Substitutions in a minibinder against a C4-type zinc ribbon domain-containing protein

The target was the C4-type zinc ribbon domain-containing protein from unclassified Candidatus Eisenbacteria.

Target sequence, possibly one domain of the protein: MTEELQTLWTLRGLDERLVRLTQELARHPGQRRAIEMGREAERARLEALKRQIAELQLKHRQLEKEIESLTAEERKYQGQLPLVKKNEEYTALLHEIAGARGRRSERETELLLLMEEEQGLQRERPEIERTLDAREREAKERLSTLESEERAERQQVEAIEAERRVHMERLPASTRARYERIRGSREGRAVVPILKKSACGGCFRGQPPQVLQAARRADRLLTCDGCGRLLVWPPEDEVPLPGS

Starting binder sequence: MISKEEIIKIALEFLRIQKRRFMKRLRELIAAIESGSGDDDDDDDIREEIDDIKRIIKHLFILYRLLAQLL

This is the structural model for those sequences.
């Protein structure tokens, strides 16, 4: 294997690591968004419960005032009963008393049903609060881990780019230009192995026998007719997995 | 040995069960009036029971709240 081909093989390894790191970095925003959506959903559940409780408490106070008013109205009419002289007025007061009593009874029933509903929601609240607290702790830990991973991955990218630049300077100017053009158009994979002694490691197209024979000699640059990537016959002890 | 807290929790559970039972009865009696008895004497008896049950339920809520404050 020529010095030029050895350099390209080294660049292949560095480029493979960069592609993997770039893919990992690209996933972080989606992972963060998923964590934040889960936190928002649980927070919204608690806020909905709090609104329900507040609405019931407000209605409770309103019903208490209505019951007081109707109780006072009933007492007023009862106080008038001994003062009337006519049977018609007496009968009308009894009707007013019954009406006020009936309306008061309806409000009292509604109040008791509200109290039962509020008690049910108040029993749910501690469990929802505990779940939210657990989700918040989990999210904080997961986001901190993602931040550390992102920082470490970015440092690795910087180090690999620096190393890649050193090896690129060993290439003839024409080869360097070809490598960079292919790298830019082929998702960062300009140099690929021949897989299974027959196929391009980039696009997986079978290669003509004369290309395979030339690649085995390891004495010149070869390209895939399908994708244009630089083909290298892998060294005997460095056969990579497909797609690496 | 039963602690003060365990006694209170037992009492709270008893009150909750009784409240549920009386709330169920209250809803049954309200449904009986709404289903349209035309007999005013029967409806008056049902309304009287409703009033009694409401007083019981109110006291159960009050007792529950007071006991819960002791925890």
């Amino acid at each position: 294997m020529t010095e030029e081909l050895q350099t390209l093989w080294t660049l292949r390894g560095l480029d493979e690591r960069l592609v993997r790191l770039t893919q990992e970095l690209a996933r972080h925003p989606g992972q963060r968004r998923a964590i934040e959506m889960g936190r928002e959903a649980e927070r919204a559940r608690l806020e909905a419960l709090k609104r329900q409780i507040a609405e019931l408490q407000l209605k409770h106070r309103q019903l208490e005032k209505e019951i007081e008013s109707l109780t006072a109205e009933e007492r007023k009419y009862q106080g008038q009963l001994p003062l009337v002289k006519k049977n018609e007025e007496y009968t009308a007061l009894l009707h007013e008393i019954a009406g006020a009593r009936g309306r008061r009874s309806e409000r009292e029933t509604e109040l008791l049903l509200l109290m039962e509903e509020e008690q049910g929601l108040q029993r749910e609240r501690p469990e929802i609060e505990r779940t939210l607290d657990a989700r918040e702790r989990e999210a904080k830990e997961r986001l901190s881990t993602l931040e550390s991973e992102e920082r470490a991955e970015r440092q690795q990218v910087e180090a690999i780019e620096a190393e890649r630049r050193v090896h690129m300077e060993r290439l003839p100017a024409s080869t360097r230009a070809r490598y960079e053009r292919i790298r830019g158009s082929r998702e960062g994979r300009a140099v690929v192995p021949i897989l299974k002694k027959s196929a391009c490691g980039g696009c997986f197209r079978g290669q003509p026998p004369q290309v395979l024979q030339a690649a085995r000699r390891a004495d010149r640059l070869l390209t895939c007719d399908g994708c244009g990537r630089l083909l290298v016959w892998p060294p005997e002890d460095e056969v990579p997995l497909p797609g690496s | 040995m039963i602690s003060k807290e365990e006694i209170i929790k037992i009492a709270l559970e008893f009150l909750r069960i009784q409240k549920r039972r009386f709330m169920k009865r209250l809803r049954e009696l309200i449904a009986a009036i709404e289903s349209g008895s035309g007999d005013d004497d029967d409806d008056d008896d049902i309304r009287e029971e409703i009033d009694d049950i409401k007083r019981i339920i109110k006291h159960l809520f009050i007792l529950y709240r007071l006991l819960a404050q002791l925890l």

Every verdict on binding was computed from a predicted structure; nothing was measured.

The first variant carried D40S, in helix 2 of the starting binder, which could not be placed reliably on the target. What D40S did to predicted binding was leave it about as it was. S40 made no lasting contact with the target, and the starting design remained the parent sequence, the best so far and the basis for further substitutions.

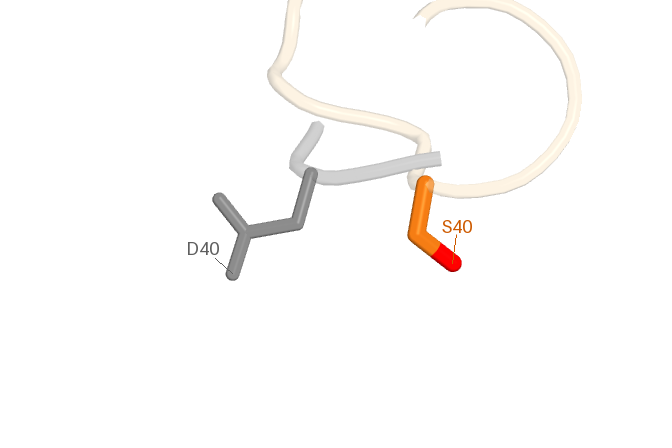
Close-up of D40S, with the old side chain gray and the new one orange; target residues, blue in close-ups, are too distant to be drawn here. In every panel, a dashed line is a polar contact in that particular model; the description keeps to bonds found in a majority of the models.

R16Y replaced an arginine in helix 1, whose contacts were unknown for lack of a reliable pose. It could be thought of as a large upgrade to predicted binding, and the variant became the parent sequence. Y16 lay against target Q119 and R123. An aromatic ring can cover the aliphatic stems of such long polar side chains, whereas the old arginine may have been repelled by R123.

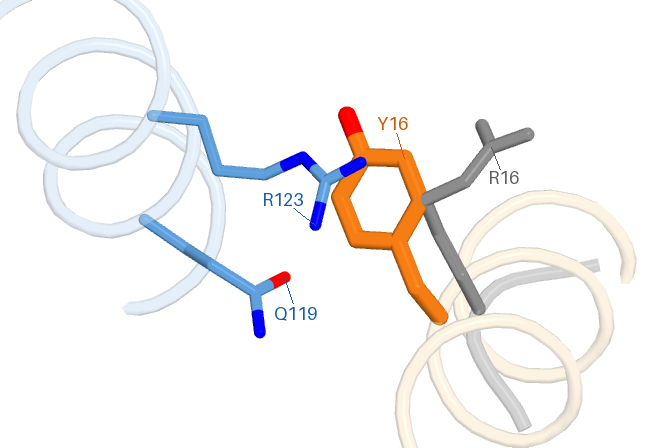
R16Y with target Q119 and R123.

K58M changed a helix 2 lysine that only grazed target L112. Relative to the parent sequence, modelled binding improved, and the substitution was carried forward. M58 rested against target M115. Methionine kept much of lysine's reach without its charge, which probably suited this nonpolar stretch of the target helix.

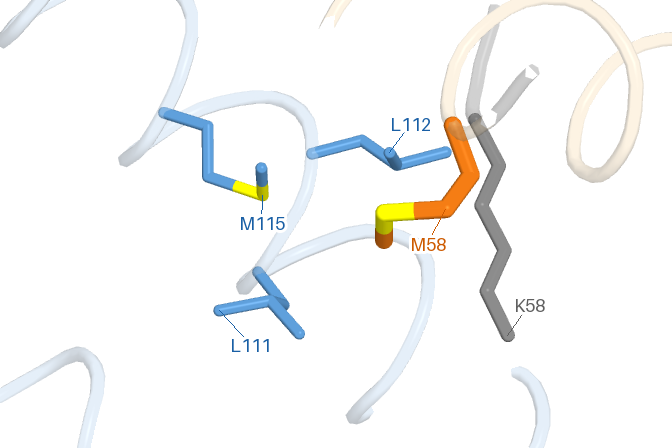
K58M with target L111, L112 and M115.

M23Y replaced a helix 1 methionine that sat against target L112, L113 and E116. Introduced into this binder, it was about neutral for predicted binding and was not kept. Y23 touched the same residues and added a hydrogen bond to the L112 backbone. However, binder K19 lost its bonds to target E116 and Q119, and binder F61 lost contact with L112, so gains and losses may have cancelled.

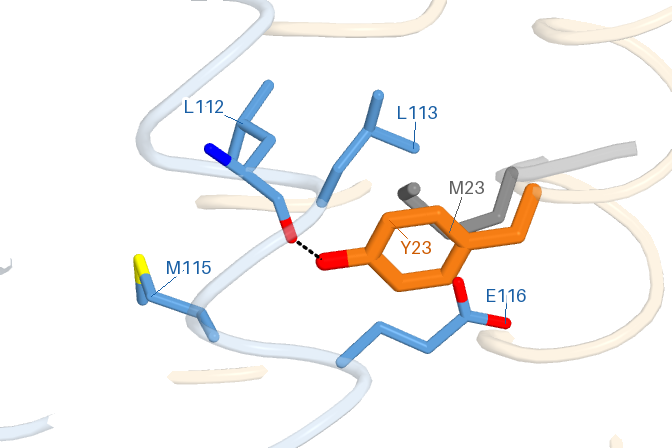
M23Y with target L112, L113, M115 and E116.

K19Y/M23Y again replaced the methionine on target L112, L113 and E116, along with a helix 1 lysine that formed a salt bridge with E116 and a hydrogen bond to Q119. With this pair included, the binder was predicted to fall far short of the parent sequence, which was retained. The variant had no dependable placement on the target. Since M23Y alone had been tolerated, the likely cause was Y19 or the crowding of two rings one helical turn apart.

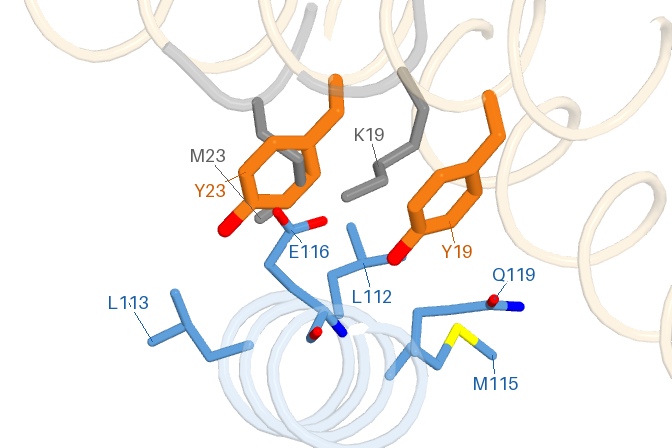
K19Y/M23Y with target L112, L113, M115, E116 and Q119.

K19L/K54Q changed the lysine bonded to target E116 and Q119, and a helix 2 lysine that hydrogen-bonded to target S105 and T109 while leaning on T109 and L112. What the pair did to computed binding was strengthen it, and both substitutions entered the parent sequence. L19 only brushed Q119. Q54 kept the hydrogen bonds, including one to the S105 backbone, and the contact with L112. Binder M58 now also reached target L112, and binder Y64 settled against target Q119. Shedding two charges near a nonpolar patch may have helped packing, but neither substitution could be credited alone.

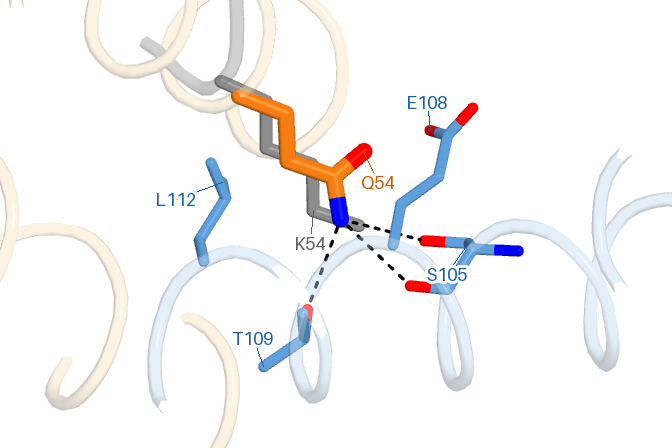
K54Q with target S105, E108, T109 and L112.

M23V shortened the side chain spanning target L112, L113 and E116. It amounted to a large downgrade to predicted binding and was dropped. V23 touched only E116, and new contacts from binder L26 to target T109 and binder R27 to target L113 did not compensate. Unlike methionine or tyrosine, valine was apparently too short to reach the two leucines.

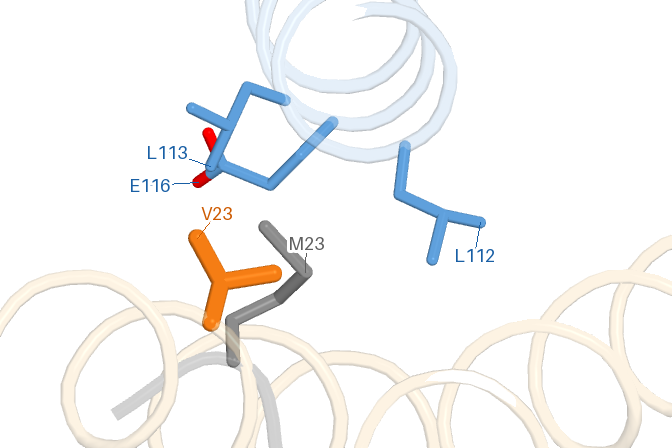
M23V with target L112, L113 and E116.

L26F enlarged a helix 1 leucine that lightly touched target T109 and L112. Relative to the parent sequence, modelled binding deteriorated sharply, so leucine stayed. The binder took a different pose, with F26 against target Q122. The original arrangement may have had no room for the ring.

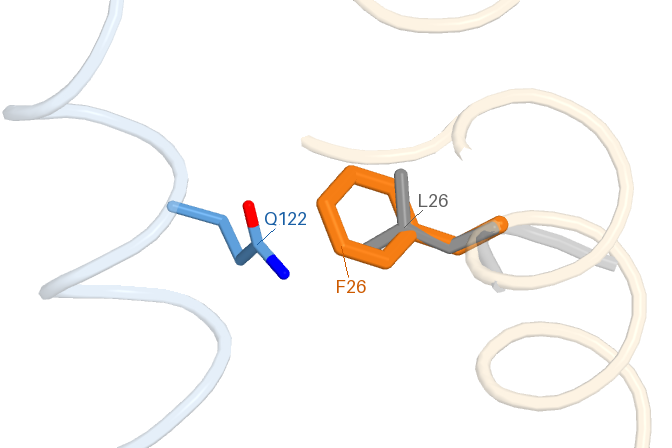
L26F with target Q122, the old binder laid onto the new pose.

M23V/Y64D changed the methionine over target L112, L113 and E116, and a helix 2 tyrosine that lay on target Q119 and hydrogen-bonded to R123. Introduced together, they were a large setback for predicted binding, and neither was kept. V23 again touched only E116, while D64 hydrogen-bonded to Q119. Binder L19, L26 and R27 gained contacts, but binder M58 came away from target L112 and M115. M23V alone had already been costly, so the effect of Y64D remained unclear.

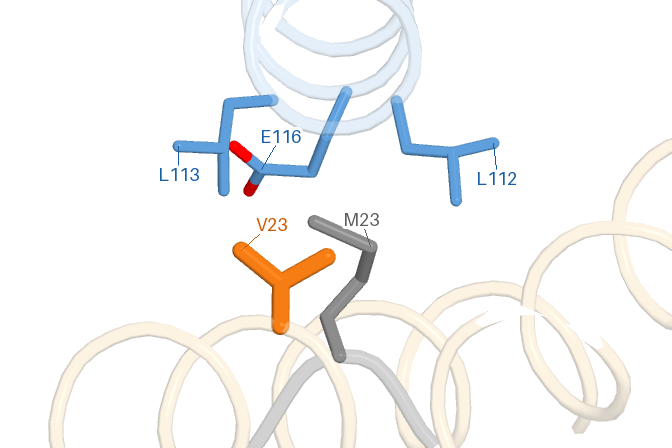
M23V, from M23V/Y64D, with target L112, L113 and E116.

I57A/F61W altered two helix 2 residues: I57 touched target L112, and F61 lay across target L112, M115, E116 and Q119. As long as both were included, the binder was expected to underperform the parent sequence by a wide margin, and the variant was set aside. A57 still touched L112, whereas W61 lost that residue and kept the others. Binder Y64 gained a hydrogen bond to Q119. Poorer coverage of L112 was a plausible cause, and either substitution could have contributed.

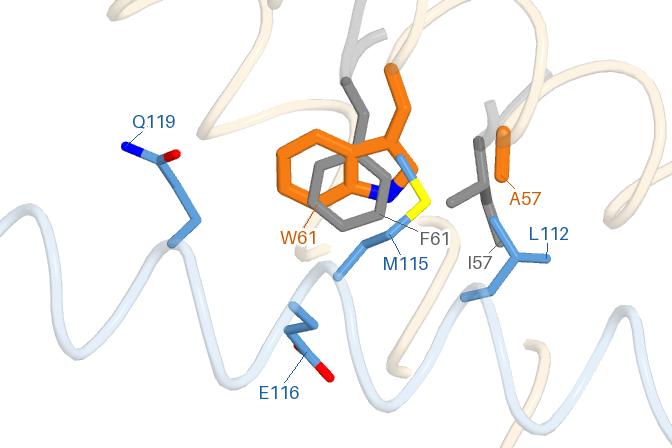
I57A/F61W with target L112, M115, E116 and Q119.

M23V/E48R shortened the residue on target L112, L113 and E116, and reversed the charge of a helix 2 glutamate that had no stable target contact. The pair was best thought of as a large downgrade to computed binding and was discarded. R48 found no partner either, and the contact changes matched those of M23V alone, pointing to valine as the cause.

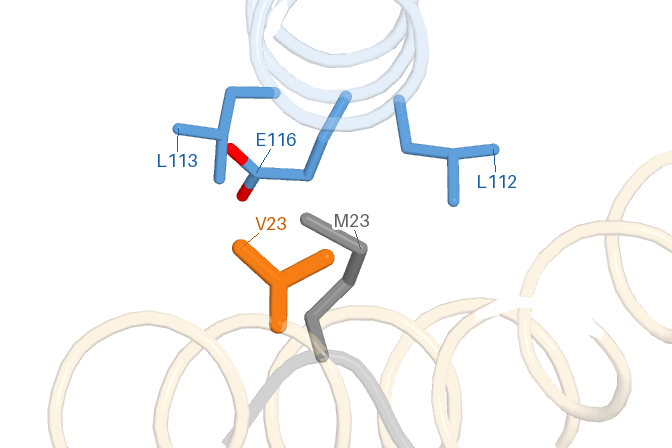
M23V, from M23V/E48R, with target L112, L113 and E116.

F61R put a charged side chain in place of the ring covering target L112, M115, E116 and Q119. Against the parent sequence, predicted binding deteriorated greatly, and phenylalanine was retained. In a different pose, binder R61 formed a salt bridge with target E64 and touched target I67 and L111. Burying a charge at the original site was probably unfavorable, and the new salt bridge did not make up for the move.

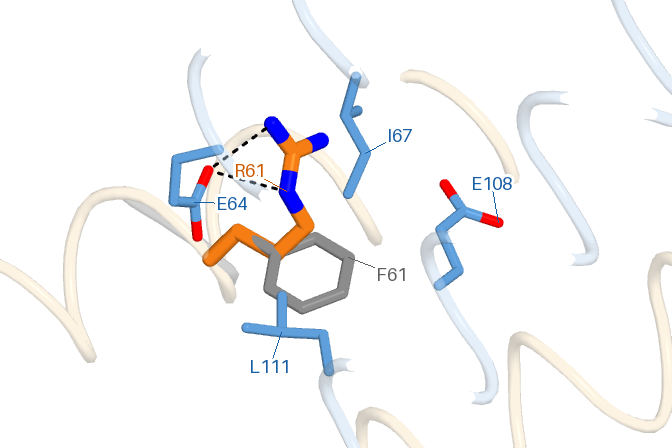
F61R with target E64, I67, E108 and L111, the old binder laid onto the new pose.

F61E placed the opposite charge at that position over target L112, M115, E116 and Q119. In this binder it was a large setback for modelled binding and was not kept. No reliable pose emerged. Glutamate lacked the ring's nonpolar surface and may also have been repelled by target E116.

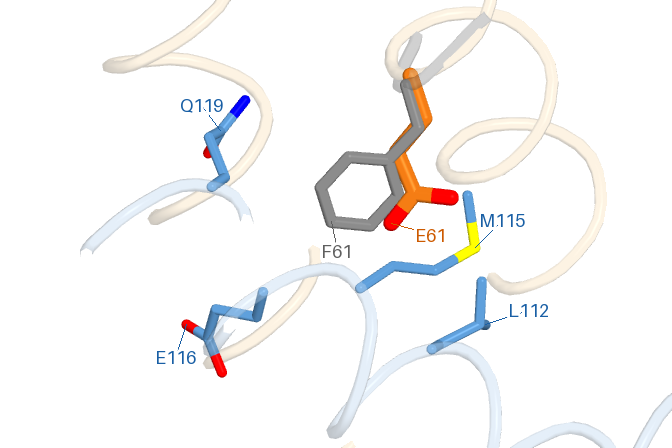
F61E with target L112, M115, E116 and Q119, the variant laid onto the earlier design's pose.

Y16W enlarged the ring lying against target Q119 and R123. With it included, the binder was predicted to track the parent sequence closely, and tyrosine stayed. W16 kept both contacts and added target G120, while binder M58 lost target L112 and binder F61 lost Q119. Either aromatic residue seemed able to serve here.

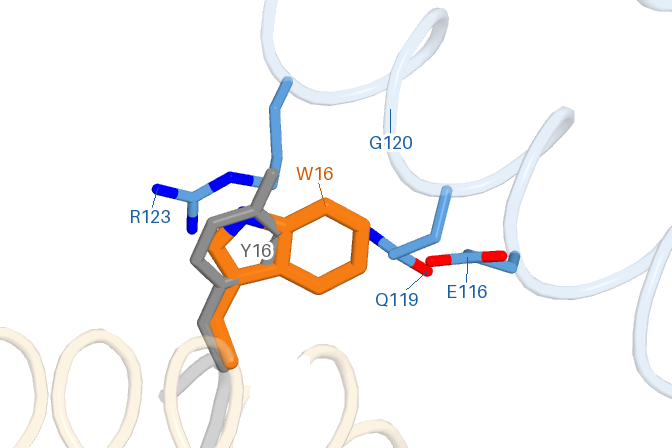
Y16W with target E116, Q119, G120 and R123.

Q54S shortened the glutamine that hydrogen-bonded to target S105 and T109 and touched L112. What it did to predicted binding was weaken it, so it was dropped. The pose changed, and the S54 backbone hydrogen-bonded to target Q119. Lysine and glutamine had both reached S105 and T109, suggesting that length mattered as well as polarity.

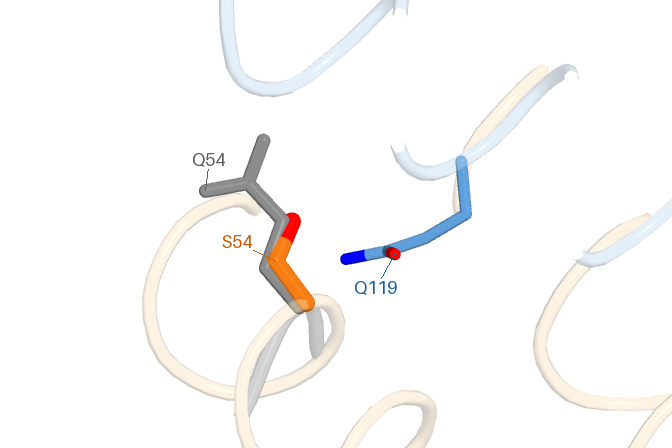
Q54S with target Q119, the old binder laid onto the new pose.

F61L exchanged the ring on target L112, M115, E116 and Q119 for a smaller nonpolar side chain. It counted as a large downgrade to modelled binding and was not adopted. The binder could no longer be placed with confidence. Hydrophobicity alone was apparently not enough, and the broad, flat shape of phenylalanine probably mattered.

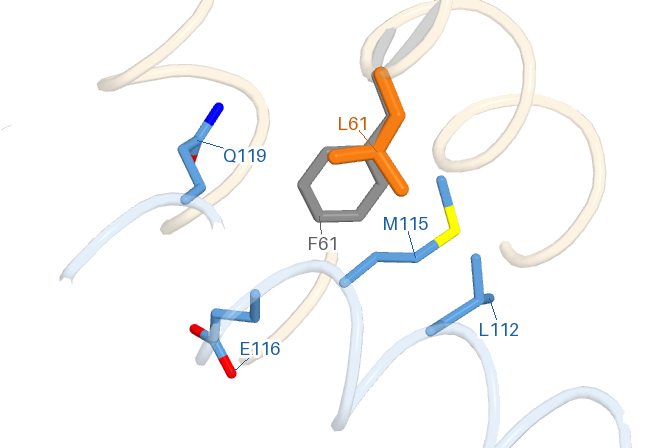
F61L with target L112, M115, E116 and Q119, the variant laid onto the earlier design's pose.

R65K replaced a helix 2 arginine that formed a salt bridge with target E118. Relative to the parent sequence, predicted binding persisted about unchanged, and arginine was retained. K65 made no consistent target contact, suggesting that the bridge contributed little, as is common for ion pairs exposed to water.

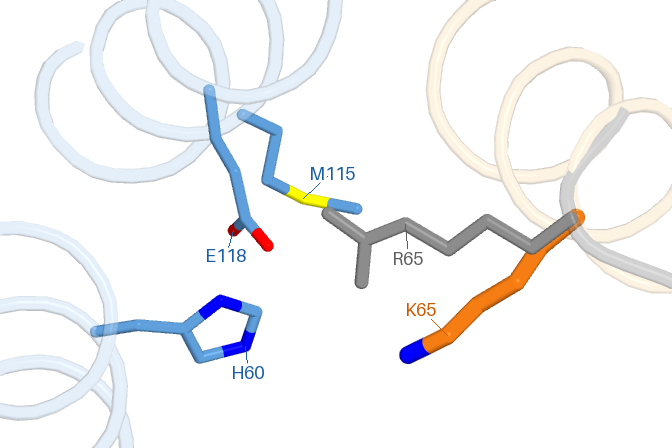
R65K with target H60, M115 and E118.

The best design overall carried R16Y/K19L/K54Q/K58M. It had a confidently modelled interface and was predicted to bind far better than the starting design.

Final binder sequence: MISKEEIIKIALEFLYIQLRRFMKRLRELIAAIESGSGDDDDDDDIREEIDDIQRIIMHLFILYRLLAQLL

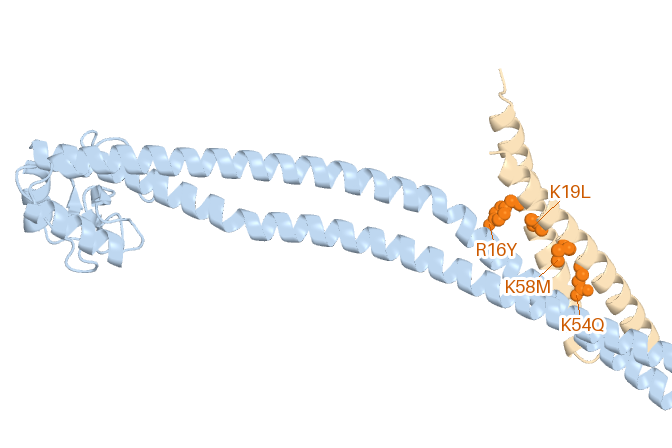
The whole final complex, with the target pale blue, the binder pale orange and the side chains that differ from the start as orange spheres.

The predictions favored a binder whose two helices covered the helical target surface from S105 to R123, with nonpolar side chains over L112, L113 and M115. Binder position 61 did best with phenylalanine. Position 23 needed the reach of methionine or tyrosine, and position 58 preferred methionine to lysine. At one end of the site, binder position 16 favored an aromatic ring against target Q119 and R123. At the other, position 54 favored a long hydrogen-bonding side chain, such as glutamine, for target S105 and T109.

Binder I30, I57 and Y64 added packing, and binder E13 and R27 formed salt bridges with target R123 and E116 respectively, though none was tested alone. The salt bridges from binder positions 19 and 65 appeared dispensable. The predictions argued against charge or leucine at 61, short side chains at 23 or 54, phenylalanine at 26, and the pairs K19Y/M23Y and I57A/F61W.